The surface covered by this binder consisted of an exposed β-strand, with a patch rich in glycine and alanine on one side and a helix bearing threonine, arginine and valine on the other. It belonged to a CinA C-terminal domain-containing protein from Microbacterium.

Target sequence: MTHIEELARRAQETGTVIAVAESLTSGNLAATIGAAEGAGDWFAGGVVAYRLETKHRVLDLAEGIDPCSPECAEQLARAVRDLTGADLAVSATGVGGPEPHDGHEPGTVYLGWSDGDATGHVLLELDGEPEQVIDGSVNAALGLLIDRMRR

The starting minibinder, 81 residues long: MRATITYRKGGNRQTVTIEGPSIEDAEVTLPSEDYAVVRVYFDDGDSVELFLPREDIDEIEIELESDDGDDDEVVVVEVER

This is the structural model for those sequences.
């Protein structure tokens, strides 16, 4: 069973509505989830905010926060949960490469999560080309959603 | 100014609101049979994208409201399956 098949099964069984916020993954996470069987029942949608200013405008990112940081990931997840009315949200922000950005190496990705009571984050250090970093980030985000989902 | 995105799913209205002083335009595209993308444009060329699963959605309505409320604009896109 793939991650997306497992996510769909758990979301339907638990009645959990999810949302995602994306930066480096540029809509790939939302598109993957949106293509899942029955996603309309449990996926509220996803928000892509690539530029820092968009994160400030739409996802309430506080000024002075490094976009590649646990704080950013947590704030993005909380904000998209609030925006969409979801029960659980995950975010992905980081450096896809091929060049470092603001002192962070390619493949440095933070995933954030929020379930309304708590927030948290996961640091990923991924290898490979930007496409591989994005694919790895998407797969890890799906796993995080599965792990955080109540049964 | 704000962009209010309203769509009906299984008879229920769902609403997502994006606020910002610089919202200039919005559009809906249907790049896939599985999801729709609502893109909201800001006056500096930036944009934000909202991905919505298409299952059981008949239409997506976007209302752009100015800060003074006089120049409301409504866009409706039918989503057929």
């Amino acid at each position: 069973m793939t991650h997306i098949e497992e996510l769909a099964r758990r979301a339907q069984e638990t009645g959990t509505v999810i949302a995602v916020a994306e930066s480096l993954t540029s809509g790939n996470l939302a598109a993957t989830i949106g293509a899942a069987e029955g996603a309309g029942d449990w996926f509220a949608g996803g928000v892509v905010a690539y530029r820092l200013e968009t994160k400030h405008r739409v996802l309430d990112l506080a000024e002075g926060i490094d976009p590649c940081s646990p704080e950013c990931a947590e704030q993005l997840a909380r904000a998209v949960r609030d925006l969409t009315g979801a029960d659980l949200a995950v975010s992905a922000t980081g450096v896809g490469g091929p060049e470092p950005h603001d002192g962070h190496e390619p493949g440095t990705v933070y995933l954030g999560w929020s379930d309304g009571d708590a927030t948290g984050h996961v640091l990923l250090e991924l290898d490979g080309e930007p496409e591989q970093v994005i694919d790895g980030s998407v797969n890890a985000a799906l796993g995080l959603l599965i792990d955080r989902m109540r049964r | 100014m704000r962009a209010t995105i309203t769509y009906r799913k299984g008879g229920n209205r769902q609403t997502v609101t994006i606020e910002g002083p610089s919202i200039e335009d919005a559009e809906v595209t249907l790049p896939s049979e599985d999801y729709a993308v609502v893109r909201v444009y800001f006056d500096d060329g930036d944009s934000v994208e909202l991905f919505l699963p298409r299952e059981d959605i008949d239409e997506i309505e976007i209302e752009l409201e100015s800060d003074d409320g006089d120049d409301d604009e409504v866009v409706v896109v039918e989503v057929e399956r």

All structures and outcomes here were computed, with no affinity measurement behind them. Target residues are labelled as such, and all others are the binder's.

In the starting model, the binder's fifth strand paired with the target's strand through backbone hydrogen bonds, while neighbouring strands and loops reached the flanks. Each mutant was made from and compared with the parent, the best design up to that point, and only a predicted improvement replaced the parent.

The first mutant combined L50A and F51Y on the fifth strand. L50 grazed target G46 and V47, while F51 lay against target G27, A30 and V48 and shared a backbone hydrogen bond with target G46. The pair was predicted to be deleterious. No reliable pose emerged, so neither the shortened side chain nor the added hydroxyl could be singled out.

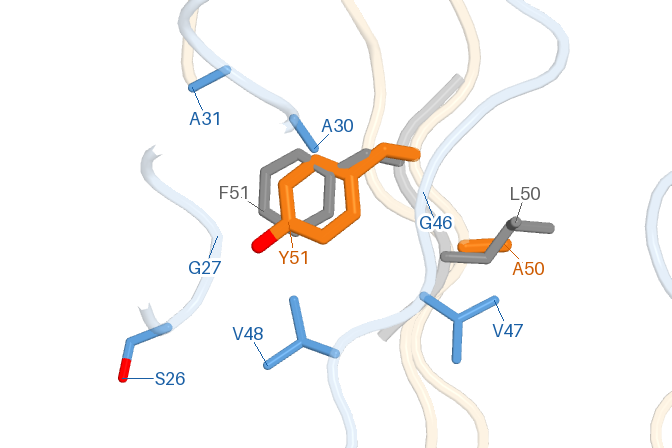
F51Y and L50A overlaid on the parent's pose near target G27, A30 and G46 to V48, with old side chains gray, new ones orange and target residues blue. Only one of the repeated predictions is pictured each time, with dashes for its possible hydrogen bonds; the text follows the consensus of the predictions, so the two can differ.

Y7F and D46M changed a tyrosine that brushed target A44 and an aspartate that touched target R51, hydrogen-bonded to target T54 and formed a salt bridge with target R57. This mutant was predicted to be deleterious and could not be placed with confidence. Methionine cannot reproduce a carboxylate's polar contacts, a plausible cost, although Y7F may have contributed.

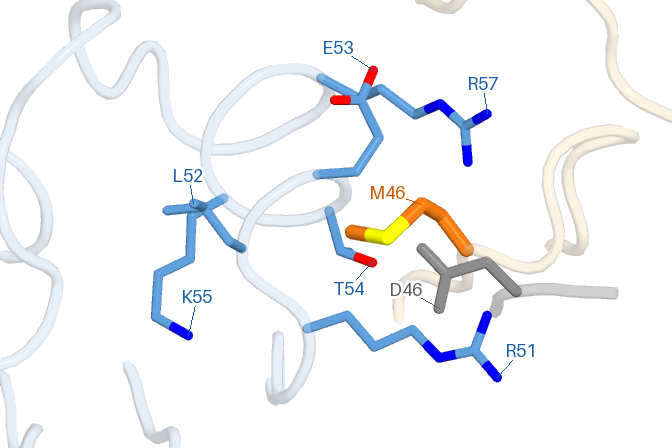
D46M overlaid on the parent's pose beside target R51, T54 and R57.

K9T came with S47T. K9 had touched target G40, hydrogen-bonded to its backbone and formed a salt bridge with target D41; S47 scarcely reached target T54. The predicted effect was neutral, and the parent stayed. T9 kept the hydrogen bond, while Y7 and E55 gained bonds to the backbone of target A44 and G38, respectively, perhaps offsetting the lost salt bridge.

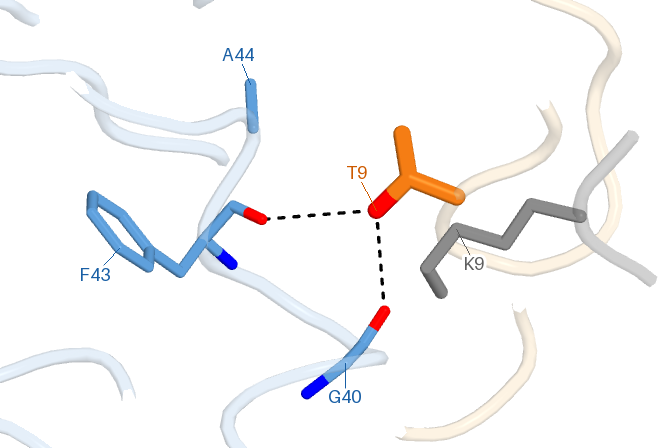
K9T near target G40, F43 and A44, with the parent overlaid on the mutant's pose.

V48A and E49V altered the middle of the pairing strand, where binder V48 rested on target T54 and V58, and E49 bonded backbone to backbone with target V48. Together they were predicted to be deleterious. The pose was uncertain, but alanine may have left a gap against the target helix.

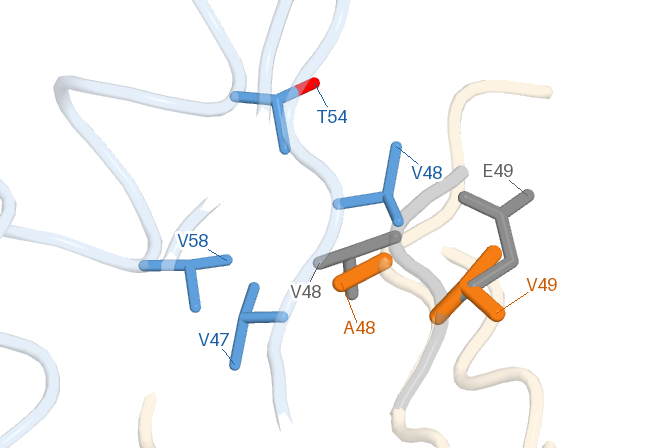
V48A and E49V beside target V47, V48, T54 and V58.

E49L alone replaced the glutamate whose backbone paired with target V48. It was predicted to be beneficial and was carried forward. Leucine preserved the backbone bond and added packing against that same valine, probably because a nonpolar side chain suited this neighbour better than a charge did.

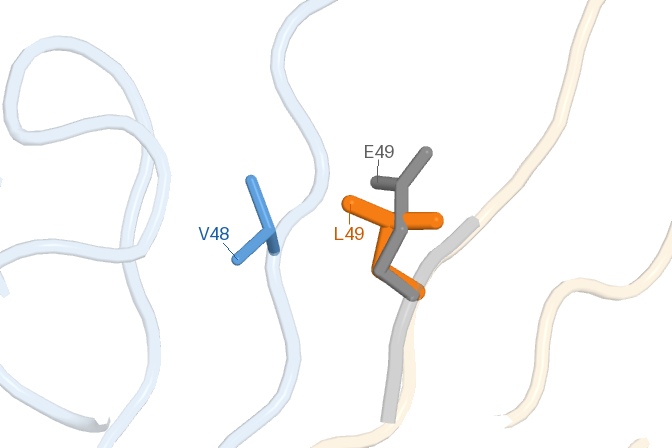
E49L beside target V48.

F51I removed the ring that now covered target G27, A30, G46 and V48. The mutation was predicted to be neutral and was not kept. Isoleucine retained the backbone bond and packing on target G27 and A30, so a ring seemed dispensable. New contacts from P53 to target A39 and from E55 to target G38 may have compensated for its shorter reach.

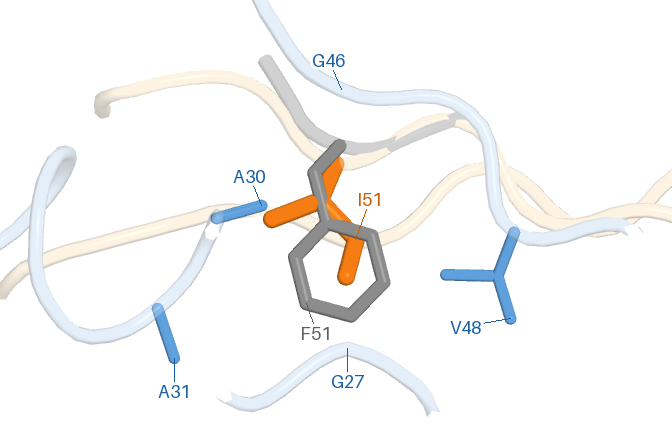
F51I among target G27, A30, A31, G46 and V48.

T17F enlarged a second-strand residue that only skimmed target L83. It was predicted to be strongly deleterious. No dependable pose was found, and the threonine's marginal contact did not explain so large a loss.

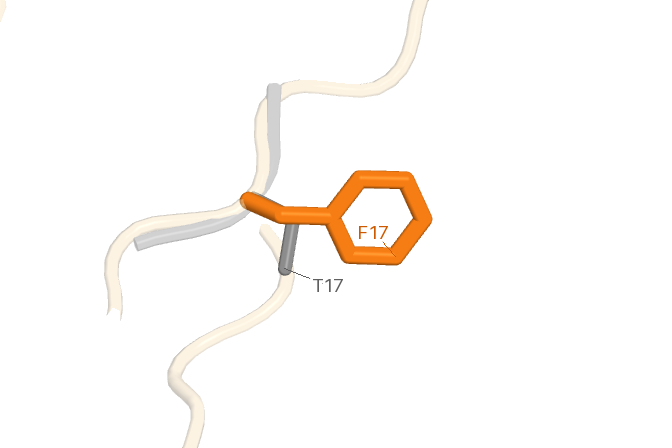
T17F overlaid on the parent's pose, with no target residue near enough to draw.

D34I and F51D changed a loop residue resting on target A35 and the phenylalanine over target G27 and A30. The combination was predicted to be deleterious. The binder adopted a different pose, with D51 hydrogen-bonding to target H3 and I34 just reaching target M1. The cost of burying a charge on the original nonpolar patch may have driven the move.

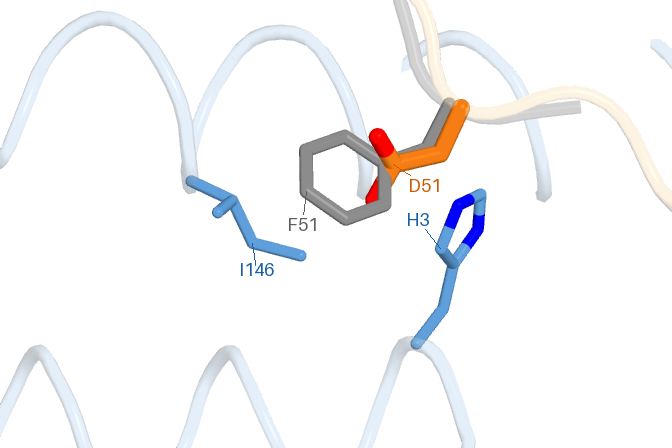
F51D near target H3 and I146, with the parent overlaid on the mutant's pose.

L52V and E55D each shortened a side chain. L52 lightly touched target A44, while E55 lay on target G38 and G40 and hydrogen-bonded to the latter's backbone. These mutations were predicted to be deleterious, and left the pose unresolved. Aspartate may have been too short to reach the target loop.

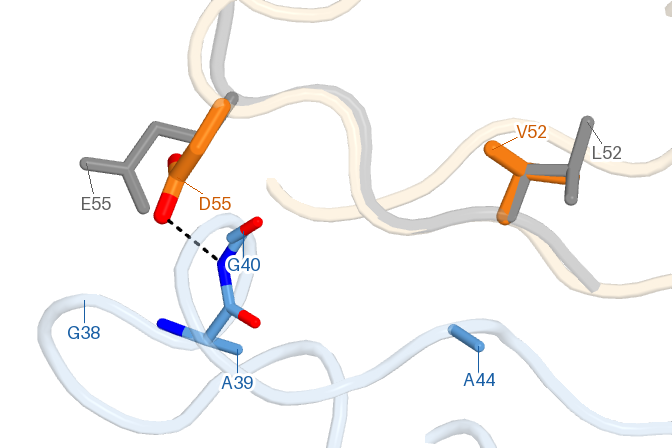
E55D and L52V near target G38, A39, G40 and A44.

On the second strand, Q14R replaced a residue without a steady contact, and V16I one that leaned on target L83. Predicted to be beneficial, this mutant became the parent. I16 reached both target L83 and T84, suggesting that its extra carbon filled spare room. R14 had no steady partner, while K9 gained a salt bridge with target D41.

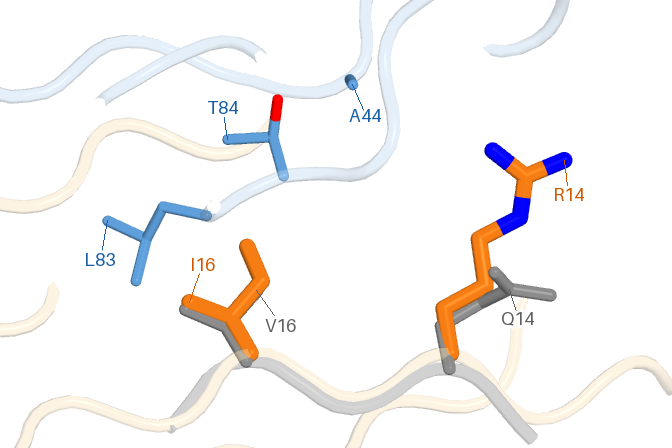
V16I and Q14R near target A44, L83 and T84.

Y7I and S22E changed residues with only glancing contacts, to target A44 and R57 respectively. The pair was predicted to be beneficial, and both were retained. From its loop, E22 formed a salt bridge with target R57. I7 made no lasting contact, but R14 now lay against target A44 and hydrogen-bonded to the backbone of target A44 and T84. Either the new charge pair or room made for R14 could have helped.

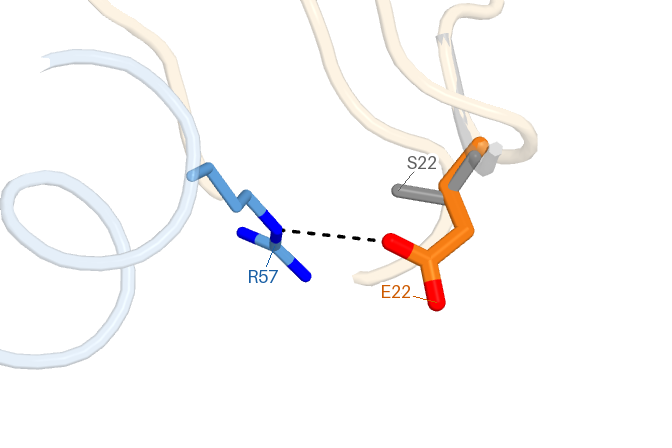
S22E beside target R57.

D34I and D44Y replaced two loop aspartates, the first touching target A35 and the second salt-bridged to target R57. The predicted effect was strongly deleterious. I34 still touched target A35, whereas Y44 merely brushed target R51. Losing the salt bridge may have mattered, but D43 formed one in its place, so the contacts explained the drop only partly.

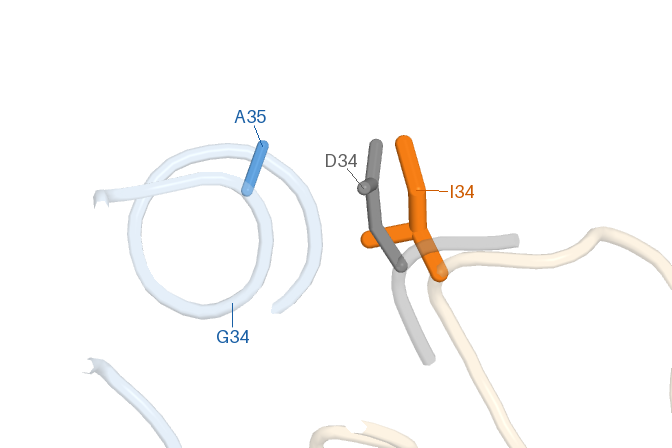
D34I beside target G34 and A35.

G20N and E22D changed a second-strand glycine with no steady partner and the glutamate paired with target R57. This mutant was predicted to be beneficial and took over as parent. Both new side chains packed against that arginine, D22 kept the salt bridge, and I18 picked up contact with target V58. A snugger fit around the arginine was the likely gain.

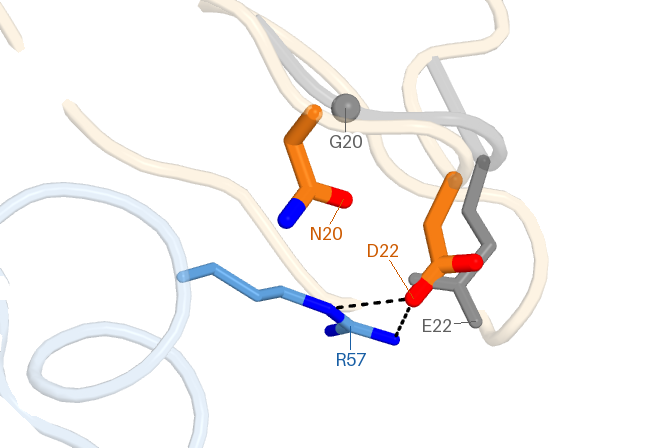
E22D and G20N around target R57.

F51W enlarged the ring lying on target G27, A30 and V48, while E55D shortened a side chain bonded to the backbone of target A39 and G40. Together they were predicted to be strongly deleterious. W51 shifted onto target A30, A31 and G46, D55 lost the hydrogen bonds, and D34 and Y35 came off target A35 and A31. Crowding by tryptophan and aspartate's short reach were both plausible causes.

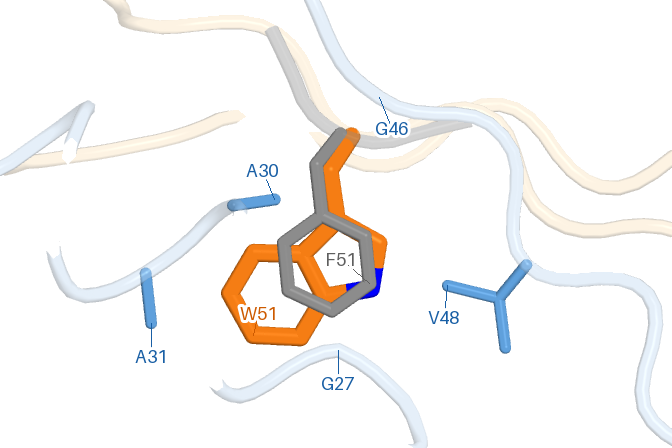
F51W among target G27, A30, A31, G46 and V48.

D22N and F42L altered two neighbours of target R57: a salt-bridging aspartate, and a fourth-strand ring that also touched target V58. The mutant was predicted to be strongly deleterious. It gave no trustworthy pose, though removing charge and bulk together may have loosened the hold on the arginine.

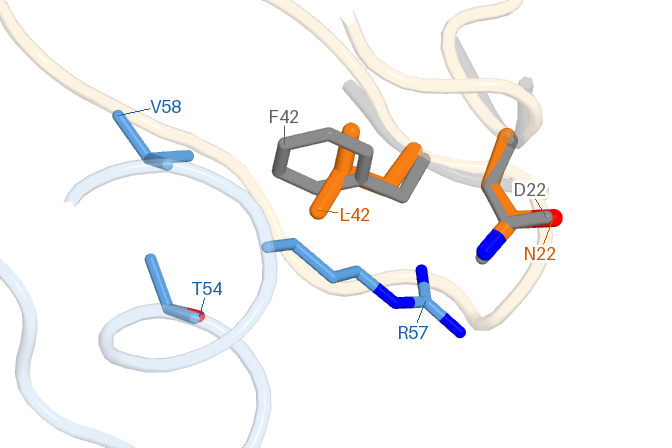
F42L and D22N near target T54, R57 and V58.

F42K replaced the same ring, and P53M a proline nestled against target A39, G40 and F43. These too were predicted to be strongly deleterious, with no reliable placement. Lysine would have brought a like charge near target R57, and methionine may have fitted the loop less well than compact proline.

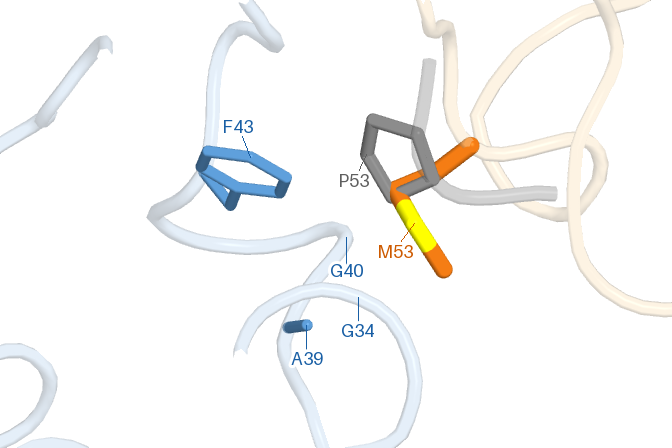
P53M near target G34, A39, G40 and F43.

D46E lengthened the aspartate bonded to target T54 and R57, while P53G removed the proline ring from the target loop. The outcome was predicted to be deleterious. E46 touched target R51 but made neither polar contact, and G53 only grazed target G34 and F43. Keeping the charge apparently did not preserve the geometry, though lost proline packing could also have been responsible.

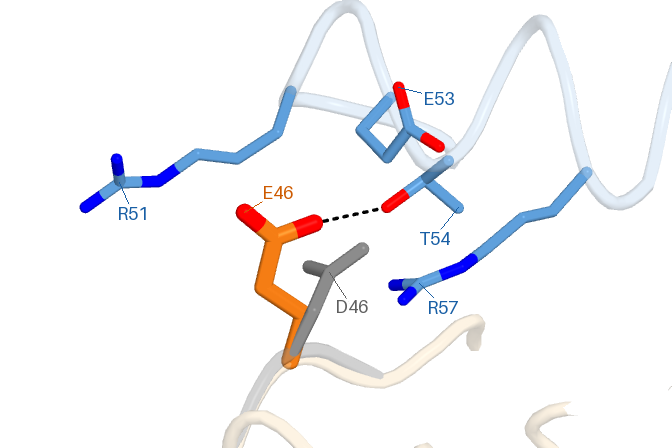
D46E near target R51, E53, T54 and R57.

D56A, V75I and R81H came together. Loop residue D56 sat near the like-charged target D41, and the other two had no steady target contact. The trio was predicted to be beneficial and was kept. A56 settled against target G40, although K9 lost its hydrogen bond there. As I75 and H81 remained without partners, relief of charge repulsion was the likeliest reason, though it was not tested alone.

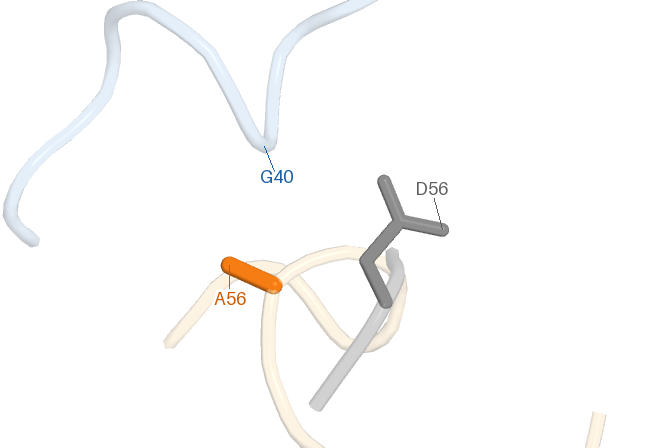
D56A beside target G40, with the parent overlaid on the mutant's pose.

F51R put a positive charge in place of the ring on target G27, A30 and V48. It was predicted to be strongly deleterious. Arginine kept the backbone bond but lost target V48, while R14 lost its hydrogen bond to target A44 and Y35 left target A31. Because isoleucine had given up target V48 without penalty, arginine's charge or length was the more probable problem.

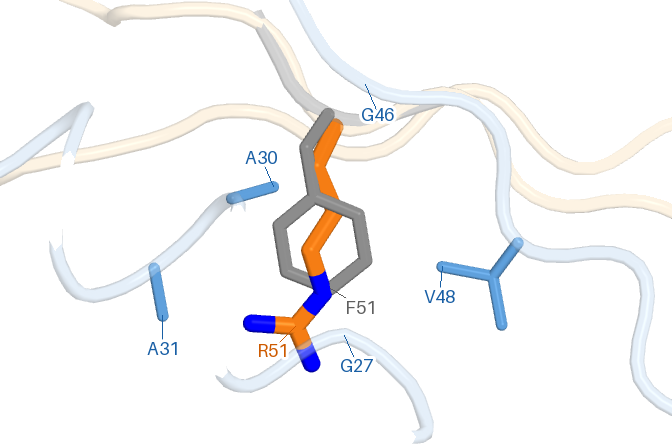
F51R among target G27, A30, A31, G46 and V48.

The best design carried Y7I, Q14R, V16I, G20N, S22D, E49L, D56A, V75I and R81H. It was predicted to bind far better than the starting design, through a confidently modelled interface.

Its sequence: MRATITIRKGGNRRTITIENPDIEDAEVTLPSEDYAVVRVYFDDGDSVLLFLPREAIDEIEIELESDDGDDDEVIVVEVEH

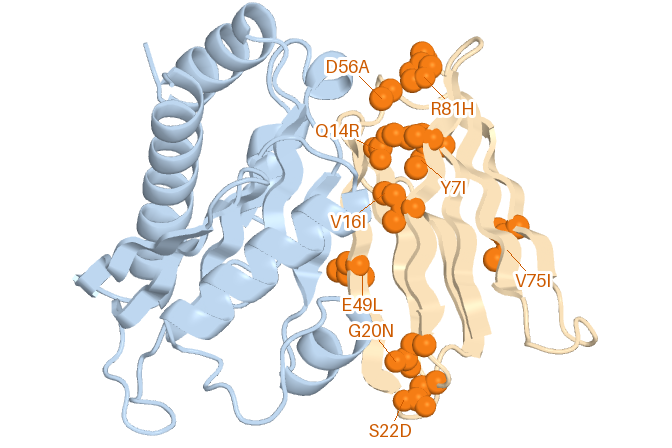
The final complex, with the target pale blue, the binder pale orange and side chains that differ from the start as orange spheres.

The predictions favored a binder that paired its backbone at positions 49 and 51 with target V48 and G46, and covered the surroundings with well-fitted nonpolar side chains: leucine at 49, phenylalanine or isoleucine at 51, valine at 48, proline at 53 and isoleucine at 16. Around target R57, they favored aspartates at 22, 44 and 46, supported by N20 and F42. Exposed target backbone suited the long polar side chains of R14 and E55, and the spot near target D41 suited a small, uncharged residue at 56. The clearest things to avoid were arginine at 51 and phenylalanine at 17. On the less direct evidence of combined mutations, the predictions also disfavored aspartate or larger rings at 51, shortening E55, replacing P53, and stripping charge or packing from around target R57.